Interviewer: One arginine on a helix of our target, a STAS domain-containing protein, meets both aromatic and acidic side chains of the starting nanobody.

The target reads: MSQASLREGAAGELQLAGVLDYSSGPALREQGGRLIRASQAAELVVDCSAVERSSSVGISLLLAFIRDARKAGKVLSVRALPDDMREIAKVSSLLEILPLQE

The nanobody reads: QVQLVETGGGLVQTGGSLRLSCKASGRTSILLVYGWFRQAPGKERDFVAKITKRGGRTTYADSVKGRFTISRDNASNMVYLLMNNLKPEDTAVYYCAATVYPWEDDTGPSDFNYWGQGTQVTVSS

Folding the sequences together gives this model.
Amino acid sequence: MSQASLREGAAGELQLAGVLDYSSGPALREQGGRLIRASQAAELVVDCSAVERSSSVGISLLLAFIRDARKAGKVLSVRALPDDMREIAKVSSLLEILPLQE
Amino acid sequence: QVQLVETGGGLVQTGGSLRLSCKASGRTSILLVYGWFRQAPGKERDFVAKITKRGGRTTYADSVKGRFTISRDNASNMVYLLMNNLKPEDTAVYYCAATVYPWEDDTGPSDFNYWGQGTQVTVSS
């Protein structure tokens, strides 16, 4: 299974990838905070198209990234949320509090 | 890429009513809360009302409770502020605002990411 990763490609575009679970969550949360604070872009997007599988940890990560962006005075939205993450957000009543690009 | 445009301002007598409209366009899917603020001459922008996309939950400044109503039309990306029983103290430029953040305690101007140009409301005595 692929290692989970988060990286900034094009300015302001953060690629989230791999399997998002208990074991990968803490490192990704820390890395996300650093990338968001350091980014030169005022508007950021977390692209989820390369996420292979996610537990509820994936939604927790997205919420943490949104909070980090707010603290940094930046706007963060989410693109390409996979079906499994969307379903987890839906059953947790969190889908409608995610700023989703359509 | 988000644009907010207010309409409906004007001159009205004390005790009268106005409805302000705000059209949102562009990448509106990311917007989670809409609000109205107002700025009287020589004063800071003050919170008036906000409404969440989820559940349509509303919050009002104490000074307008019972007189003003914020509402949304989901299909048209319109936000409204119905202002009843207007007073001279309500005279201000009214701004539509929106944010990507859903936190209900946020009523400051710095908590909103996008702003319209404003529409003047003048309440004569």

How do they fit together?

Designer: That residue is the target's Arg70, numbering sequentially along each chain rather than by an antibody scheme. The binder's CDR3 loop surrounds it, while CDR1 lies along the target's C-terminal tail. Nothing here comes from an assay: structures and effects on binding are all computed predictions. Each variant is compared with the reference, the best design so far.

Interviewer: Would p.Leu32Gly + p.Pro102Leu tighten or loosen the binder's grip?

Designer: Loosen it greatly, the prediction says. Leu32 in CDR1 rests on target Ile97, Leu98 and Pro99, and Pro102 in CDR3 also meets Ile97. The variant has no reliable placement. Losing hydrophobic cover may matter, but neither substitution is isolated.

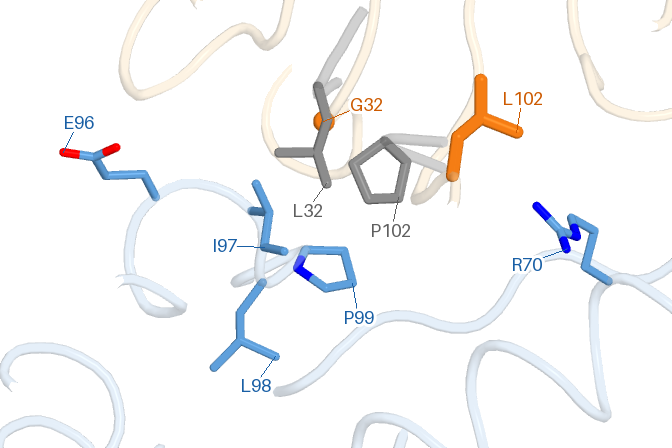
Binder p.Leu32Gly + p.Pro102Leu near target Ile97, Leu98 and Pro99, with old side chains gray, new ones orange and target residues blue. These views use one predicted model apiece and draw its polar contacts as dashes; the text counts only contacts that most of the models share.

Interviewer: Does p.Ser29His + p.Asp111Trp reduce predicted affinity?

Designer: Yes, sharply. Ser29 in CDR1 hydrogen-bonds to the backbone of target Leu100 and Glu102, and Asp111 in CDR3 forms a salt bridge with target Arg70. Bulky rings plausibly disrupt both sites, though the new contacts are uncertain.

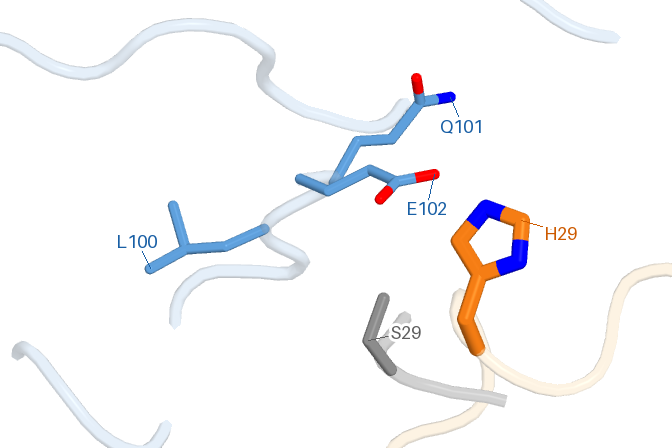
Binder p.Ser29His beside target Leu100, Gln101 and Glu102.

Interviewer: What would you anticipate from p.Ser29Tyr + p.Trp103Phe?

Designer: A steep predicted decline, with no dependable structure for the complex. Trp103 in CDR3 lies against target Arg67 and Arg70. Its ring shrinks while tyrosine may crowd the serine's place beside the target's tail, so the blame can't be assigned.

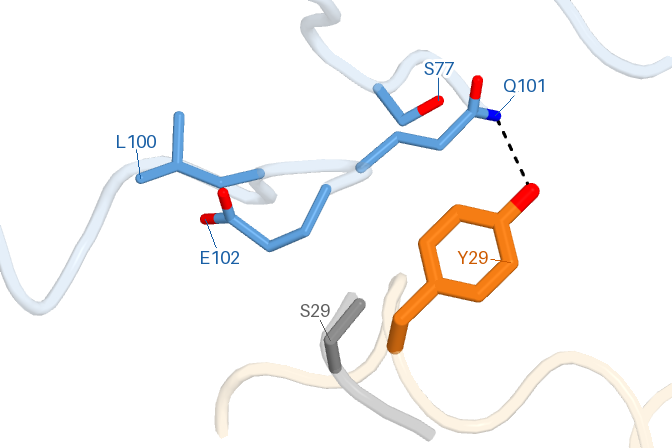
Binder p.Ser29Tyr with target Ser77, Leu100 and Glu102.

Interviewer: If the binder carried p.Arg54His, would binding get stronger?

Designer: Yes, it is predicted to, and this becomes the reference. Arg54 in CDR2 forms a salt bridge with target Glu96; histidine keeps the contact without the bridge. A compact ring may fit more easily, but the contacts alone don't explain the gain.

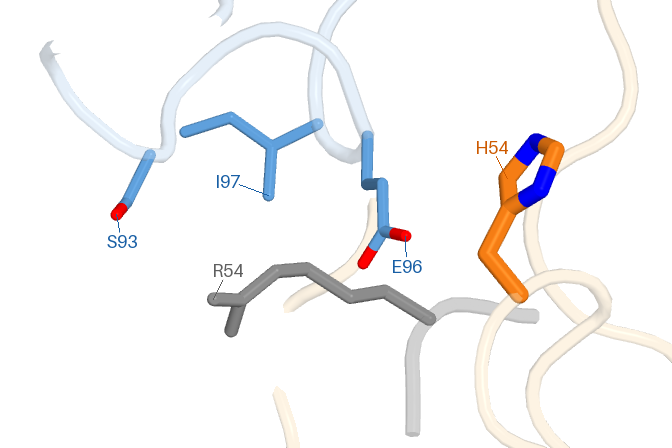
Binder p.Arg54His near target Ser93, Glu96 and Ile97.

Interviewer: Judge p.Ser29Tyr + p.Asn113Trp: does binding drop?

Designer: Yes, modelled binding drops heavily. Asn113 in CDR3 touches Val75 on a target strand, and where tryptophan would settle is unclear. Tyrosine again replaces the binder's hydrogen-bonding Ser29, which could be enough to explain the loss.

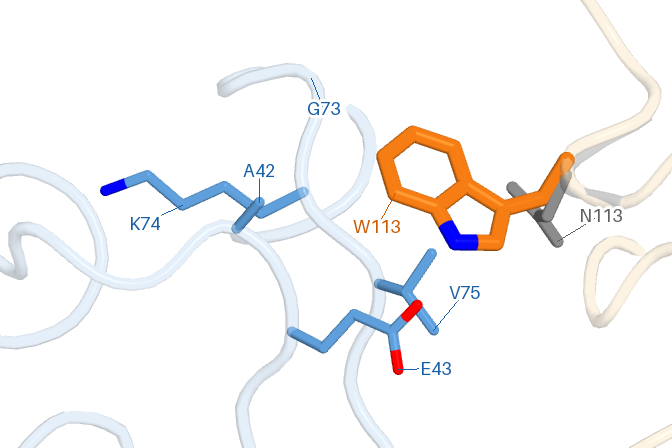
Binder p.Asn113Trp, overlaid on the reference pose, near target Glu43, Gly73 and Val75.

Interviewer: Would p.Leu32Gln tighten or loosen the grip?

Designer: Loosen it, by prediction. Glutamine still touches target Ile97 and hydrogen-bonds to the Leu98 backbone, but gives up packing against Leu98 and Pro99. Binder Tyr101 also gains a bond to the target's Leu76 backbone. I infer that these bonds don't repay the lost hydrophobic fit.

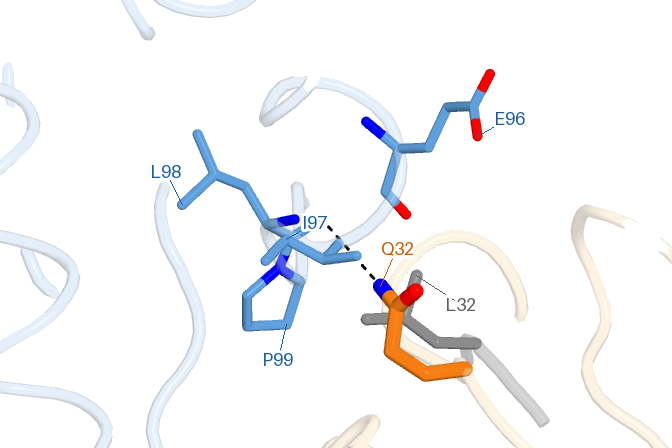
Binder p.Leu32Gln against target Ile97, Leu98 and Pro99.

Interviewer: Does p.Tyr101Trp + p.Tyr114Lys reduce affinity?

Designer: Yes, computed affinity falls a long way, and no clear binding mode emerges. In CDR3, Tyr101 lies against target Ile66 and Arg70 and bonds to the Lys74 backbone, while Tyr114 hydrogen-bonds to target Glu43. Tryptophan, larger and without a hydroxyl, may fit poorly, though lysine could contribute.

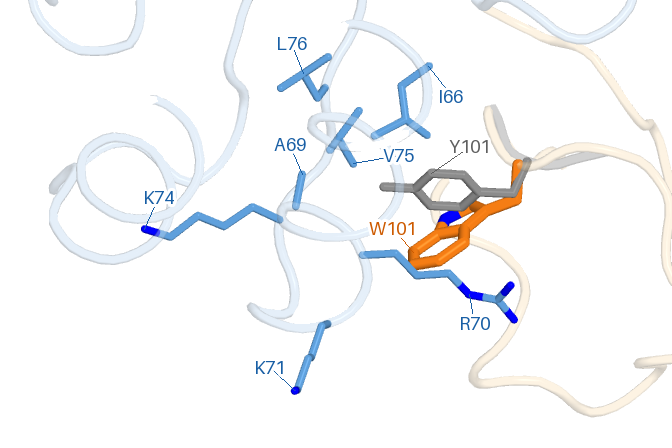
Binder p.Tyr101Trp, overlaid on the reference pose, among target Ile66, Arg70 and Lys74.

Interviewer: What do you expect from p.Asp106Glu?

Designer: Essentially no change in predicted binding, so the reference stays. Asp106 in CDR3 forms a salt bridge with target Arg70, whereas the longer glutamate makes no lasting contact. That bridge therefore looks dispensable.

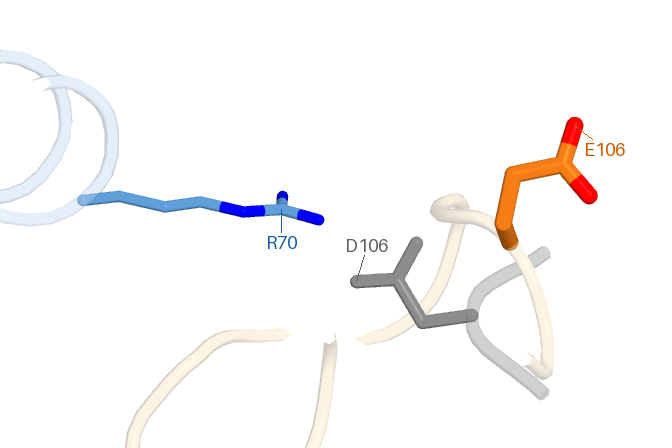
Binder p.Asp106Glu with target Arg70.

Interviewer: With p.Ser29Tyr + p.Tyr101Phe, would binding get stronger?

Designer: No, it is predicted to weaken severely, leaving the binder's position unresolved. Phenylalanine keeps the ring but lacks the hydroxyl that probably reaches the target's Lys74 backbone. With binder Ser29 also replaced, the hydroxyl's own worth stays unknown.

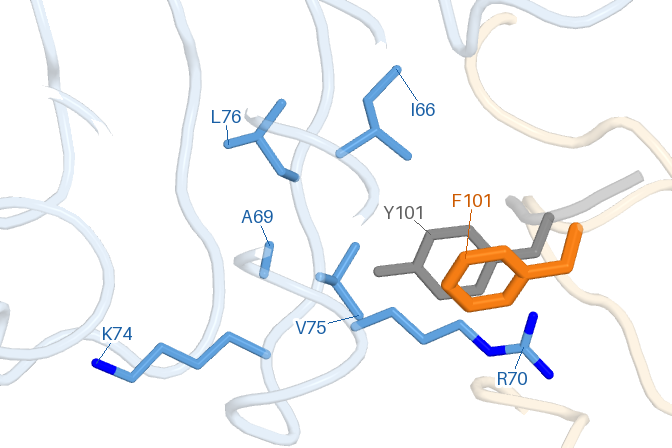
Binder p.Tyr101Phe, overlaid on the reference pose, near target Ile66, Arg70 and Lys74.

Interviewer: Judge p.Val100Ile + p.Asp106Gln: does binding drop?

Designer: Yes, a large drop is predicted, without a trustworthy pose. Val100 in CDR3 sits against target Val75 and Pro99, and glutamine removes the charge that pairs with target Arg70. Since that bridge seems dispensable, I suspect crowding by isoleucine, though it isn't isolated.

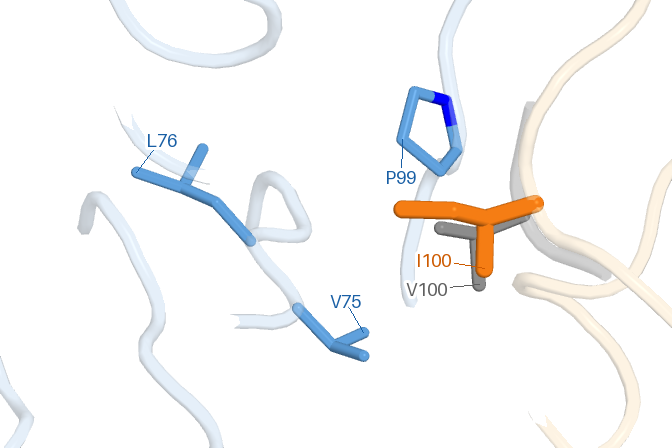
Binder p.Val100Ile beside target Val75, Leu76 and Pro99.

Interviewer: Would p.Tyr101Lys + p.Asn113Trp tighten or loosen the hold?

Designer: Loosen it greatly in the model, which finds no convincing arrangement. Lysine would put a positive charge where a ring meets target Ile66 and Arg70, and tryptophan adds bulk by target Val75. Either could hurt.

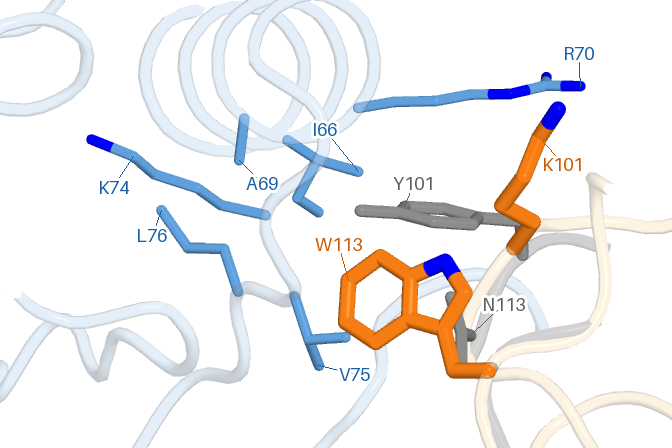
Binder p.Tyr101Lys + p.Asn113Trp, overlaid on the reference pose, with target Ile66, Arg70 and Val75.

Interviewer: Does p.Pro102Lys + p.Tyr114Met reduce affinity?

Designer: No, predicted affinity stays about the same, and neither is kept. Lysine retains contact with target Ile97 and adds a salt bridge to Glu96, while binder Tyr101 gains a bond to the target's Leu76 backbone. Methionine loses the bond to target Glu43 and only grazes Val75. Gains and losses may cancel.

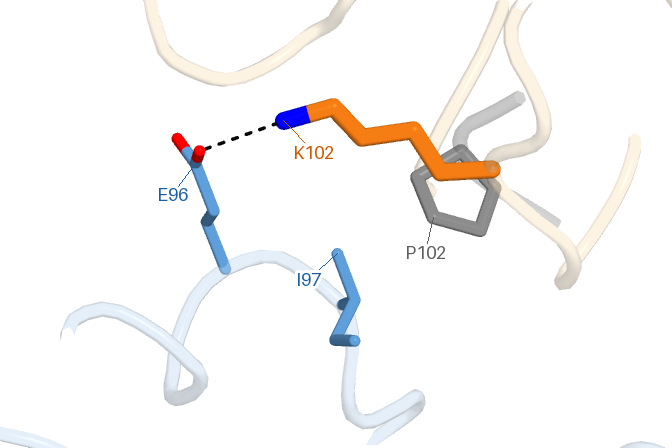
Binder p.Pro102Lys near target Glu96 and Ile97.

Interviewer: What would you anticipate from p.Glu104Leu + p.Asn113Tyr?

Designer: A predicted improvement, and both join His54 in the reference. Tyrosine extends the contact with target Val75 to Gly73. Leu104 in CDR3 just brushes target Arg70, where glutamate has no stable contact. Binder Tyr101 gains the bond to the target's Leu76 backbone, and binder Asp106 loses its salt bridge. The broader ring may help, but the credit belongs to the pair.

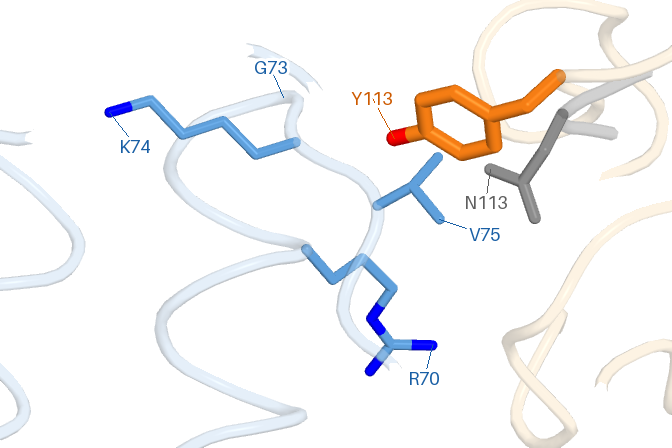
Binder p.Asn113Tyr beside target Gly73, Lys74 and Val75.

Interviewer: If the binder carried p.Leu32Val + p.Tyr101Gly, would it bind more strongly?

Designer: No, it is expected to bind far more weakly, with no settled orientation. Binder Tyr101 now bonds to the backbone of target Arg70, Lys74 and Leu76. Glycine removes its entire side chain and valine shortens the reach toward the target's tail, probably leaving gaps at both sites.

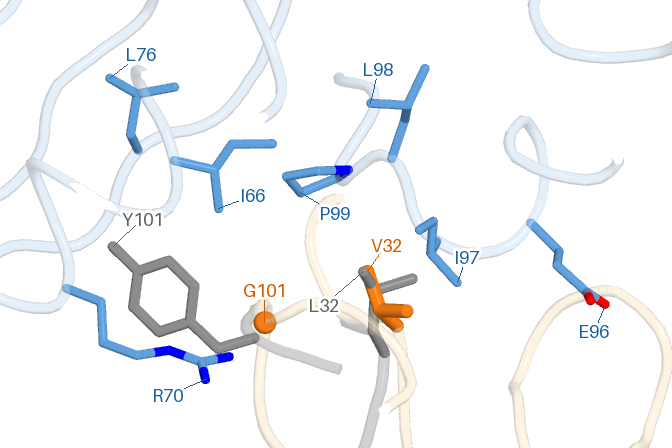
Binder p.Leu32Val + p.Tyr101Gly with target Ile66, Arg70, Ile97 and Pro99.

Interviewer: Judge p.Leu32Gly + p.Val100Lys: does binding drop?

Designer: Yes, computed binding drops steeply, and the new contacts can't be trusted. Glycine strips away the leucine covering the target's tail, while lysine brings length and charge to target Val75 and Pro99. Both seem ill suited to nonpolar surfaces.

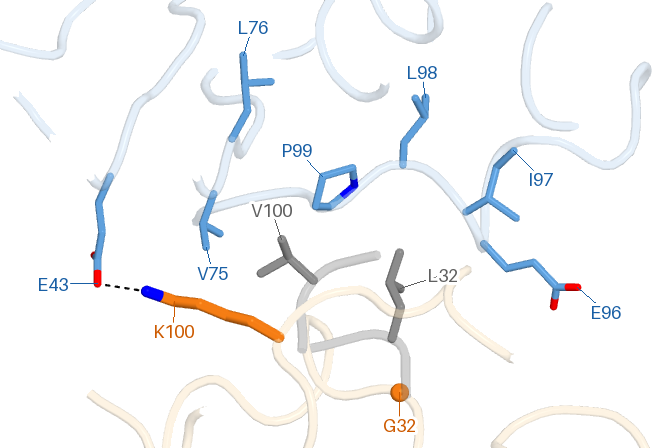
Binder p.Leu32Gly + p.Val100Lys near target Val75, Ile97 and Pro99.

Interviewer: Would p.Arg27Tyr + p.Tyr113Pro tighten or loosen the grip?

Designer: Loosen it, as modelled. Arg27 in CDR1 touches target Gln101, but tyrosine finds no steady partner. Proline keeps target Val75 and loses Gly73, and binder Tyr101 loses its bonds to the target backbone at Arg70 and Leu76. Proline may distort CDR3, though either substitution could matter.

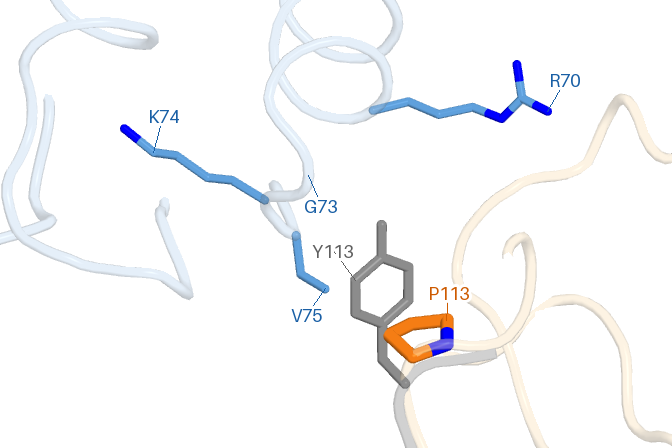
Binder p.Tyr113Pro with target Arg70, Gly73 and Val75.

Interviewer: Does p.Ser29Thr + p.Tyr101Ile reduce affinity?

Designer: Yes, drastically in the prediction, with no well-defined complex. Threonine keeps a hydroxyl but adds a methyl beside the target's tail. Isoleucine offers neither a flat ring for target Arg70 nor a hydroxyl for the nearby backbone. Both are plausible causes.

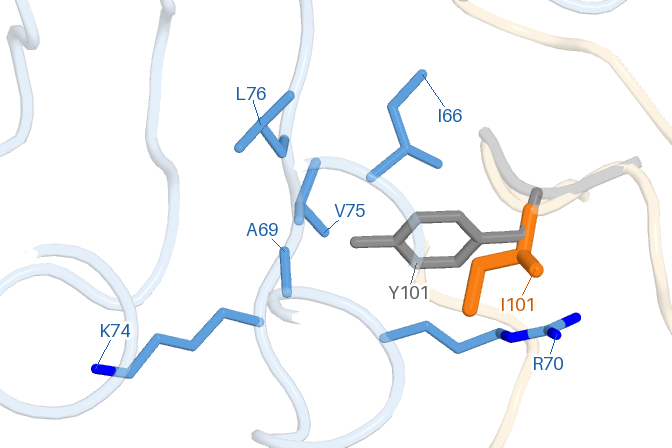
Binder p.Tyr101Ile, overlaid on the reference pose, among target Ile66, Arg70 and Leu76.

Interviewer: What do you expect from p.Pro102Gly + p.Trp103Phe?

Designer: An improvement in predicted binding, so both are kept. In the current reference, Pro102 and Trp103 both lean on target Ile97. Glycine scarcely reaches it, but phenylalanine contacts target Ile66 and Arg67 as well as Ile97. A more flexible loop may let the smaller ring settle against the helix. The earlier decline with p.Trp103Phe may therefore reflect its partner, p.Ser29Tyr, or the different loop around it.

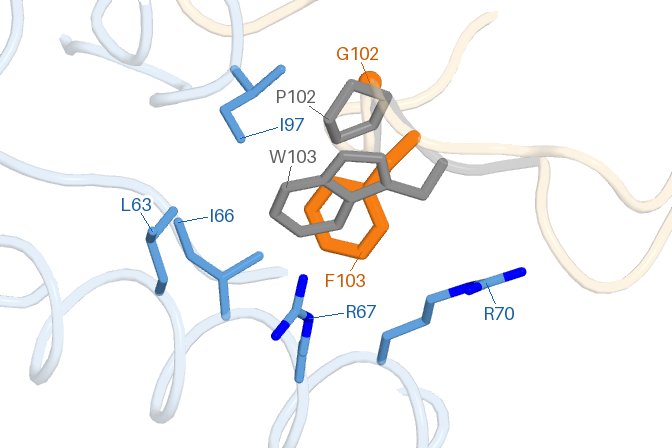
Binder p.Pro102Gly + p.Trp103Phe near target Ile66, Arg67 and Ile97.

Interviewer: Which design comes out best overall?

Designer: The one carrying p.Arg54His + p.Pro102Gly + p.Trp103Phe + p.Glu104Leu + p.Asn113Tyr. It is predicted to bind far better than the starting nanobody, with a confidently modelled interface.

Its sequence is: QVQLVETGGGLVQTGGSLRLSCKASGRTSILLVYGWFRQAPGKERDFVAKITKHGGRTTYADSVKGRFTISRDNASNMVYLLMNNLKPEDTAVYYCAATVYGFLDDTGPSDFYYWGQGTQVTVSS

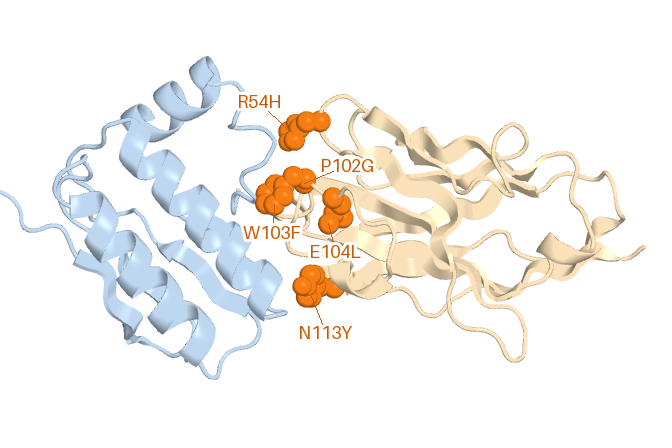
The whole final complex, with the target pale blue, the binder pale orange and side chains that differ from the start as orange spheres.

Interviewer: So what does this target want from a binder?

Designer: The predictions favor aromatic rings in CDR3: Tyr101 against target Ile66 and Arg70, bonding to nearby backbone; Phe103, next to a flexible Gly102, spanning target Ile66, Arg67 and Ile97; and Tyr113 across target Gly73 to Val75. Along the target's tail, they favor the binder's small, polar Ser29 and nonpolar Leu32 and Val100, with the unvaried Ile30 packing alongside.

Salt bridges appear less decisive. Binder Asp111 keeps its bridge to target Arg70, and Tyr114 its hydrogen bond to target Glu43, but binder Asp106 can lose its bridge, and histidine is preferred to arginine at binder position 54. The predictions argue against a polar residue at binder position 32. Less certainly, because these substitutions come only in pairs, they also argue against shrinking Leu32, enlarging Ser29 or Val100, replacing Tyr101, or putting proline at 113.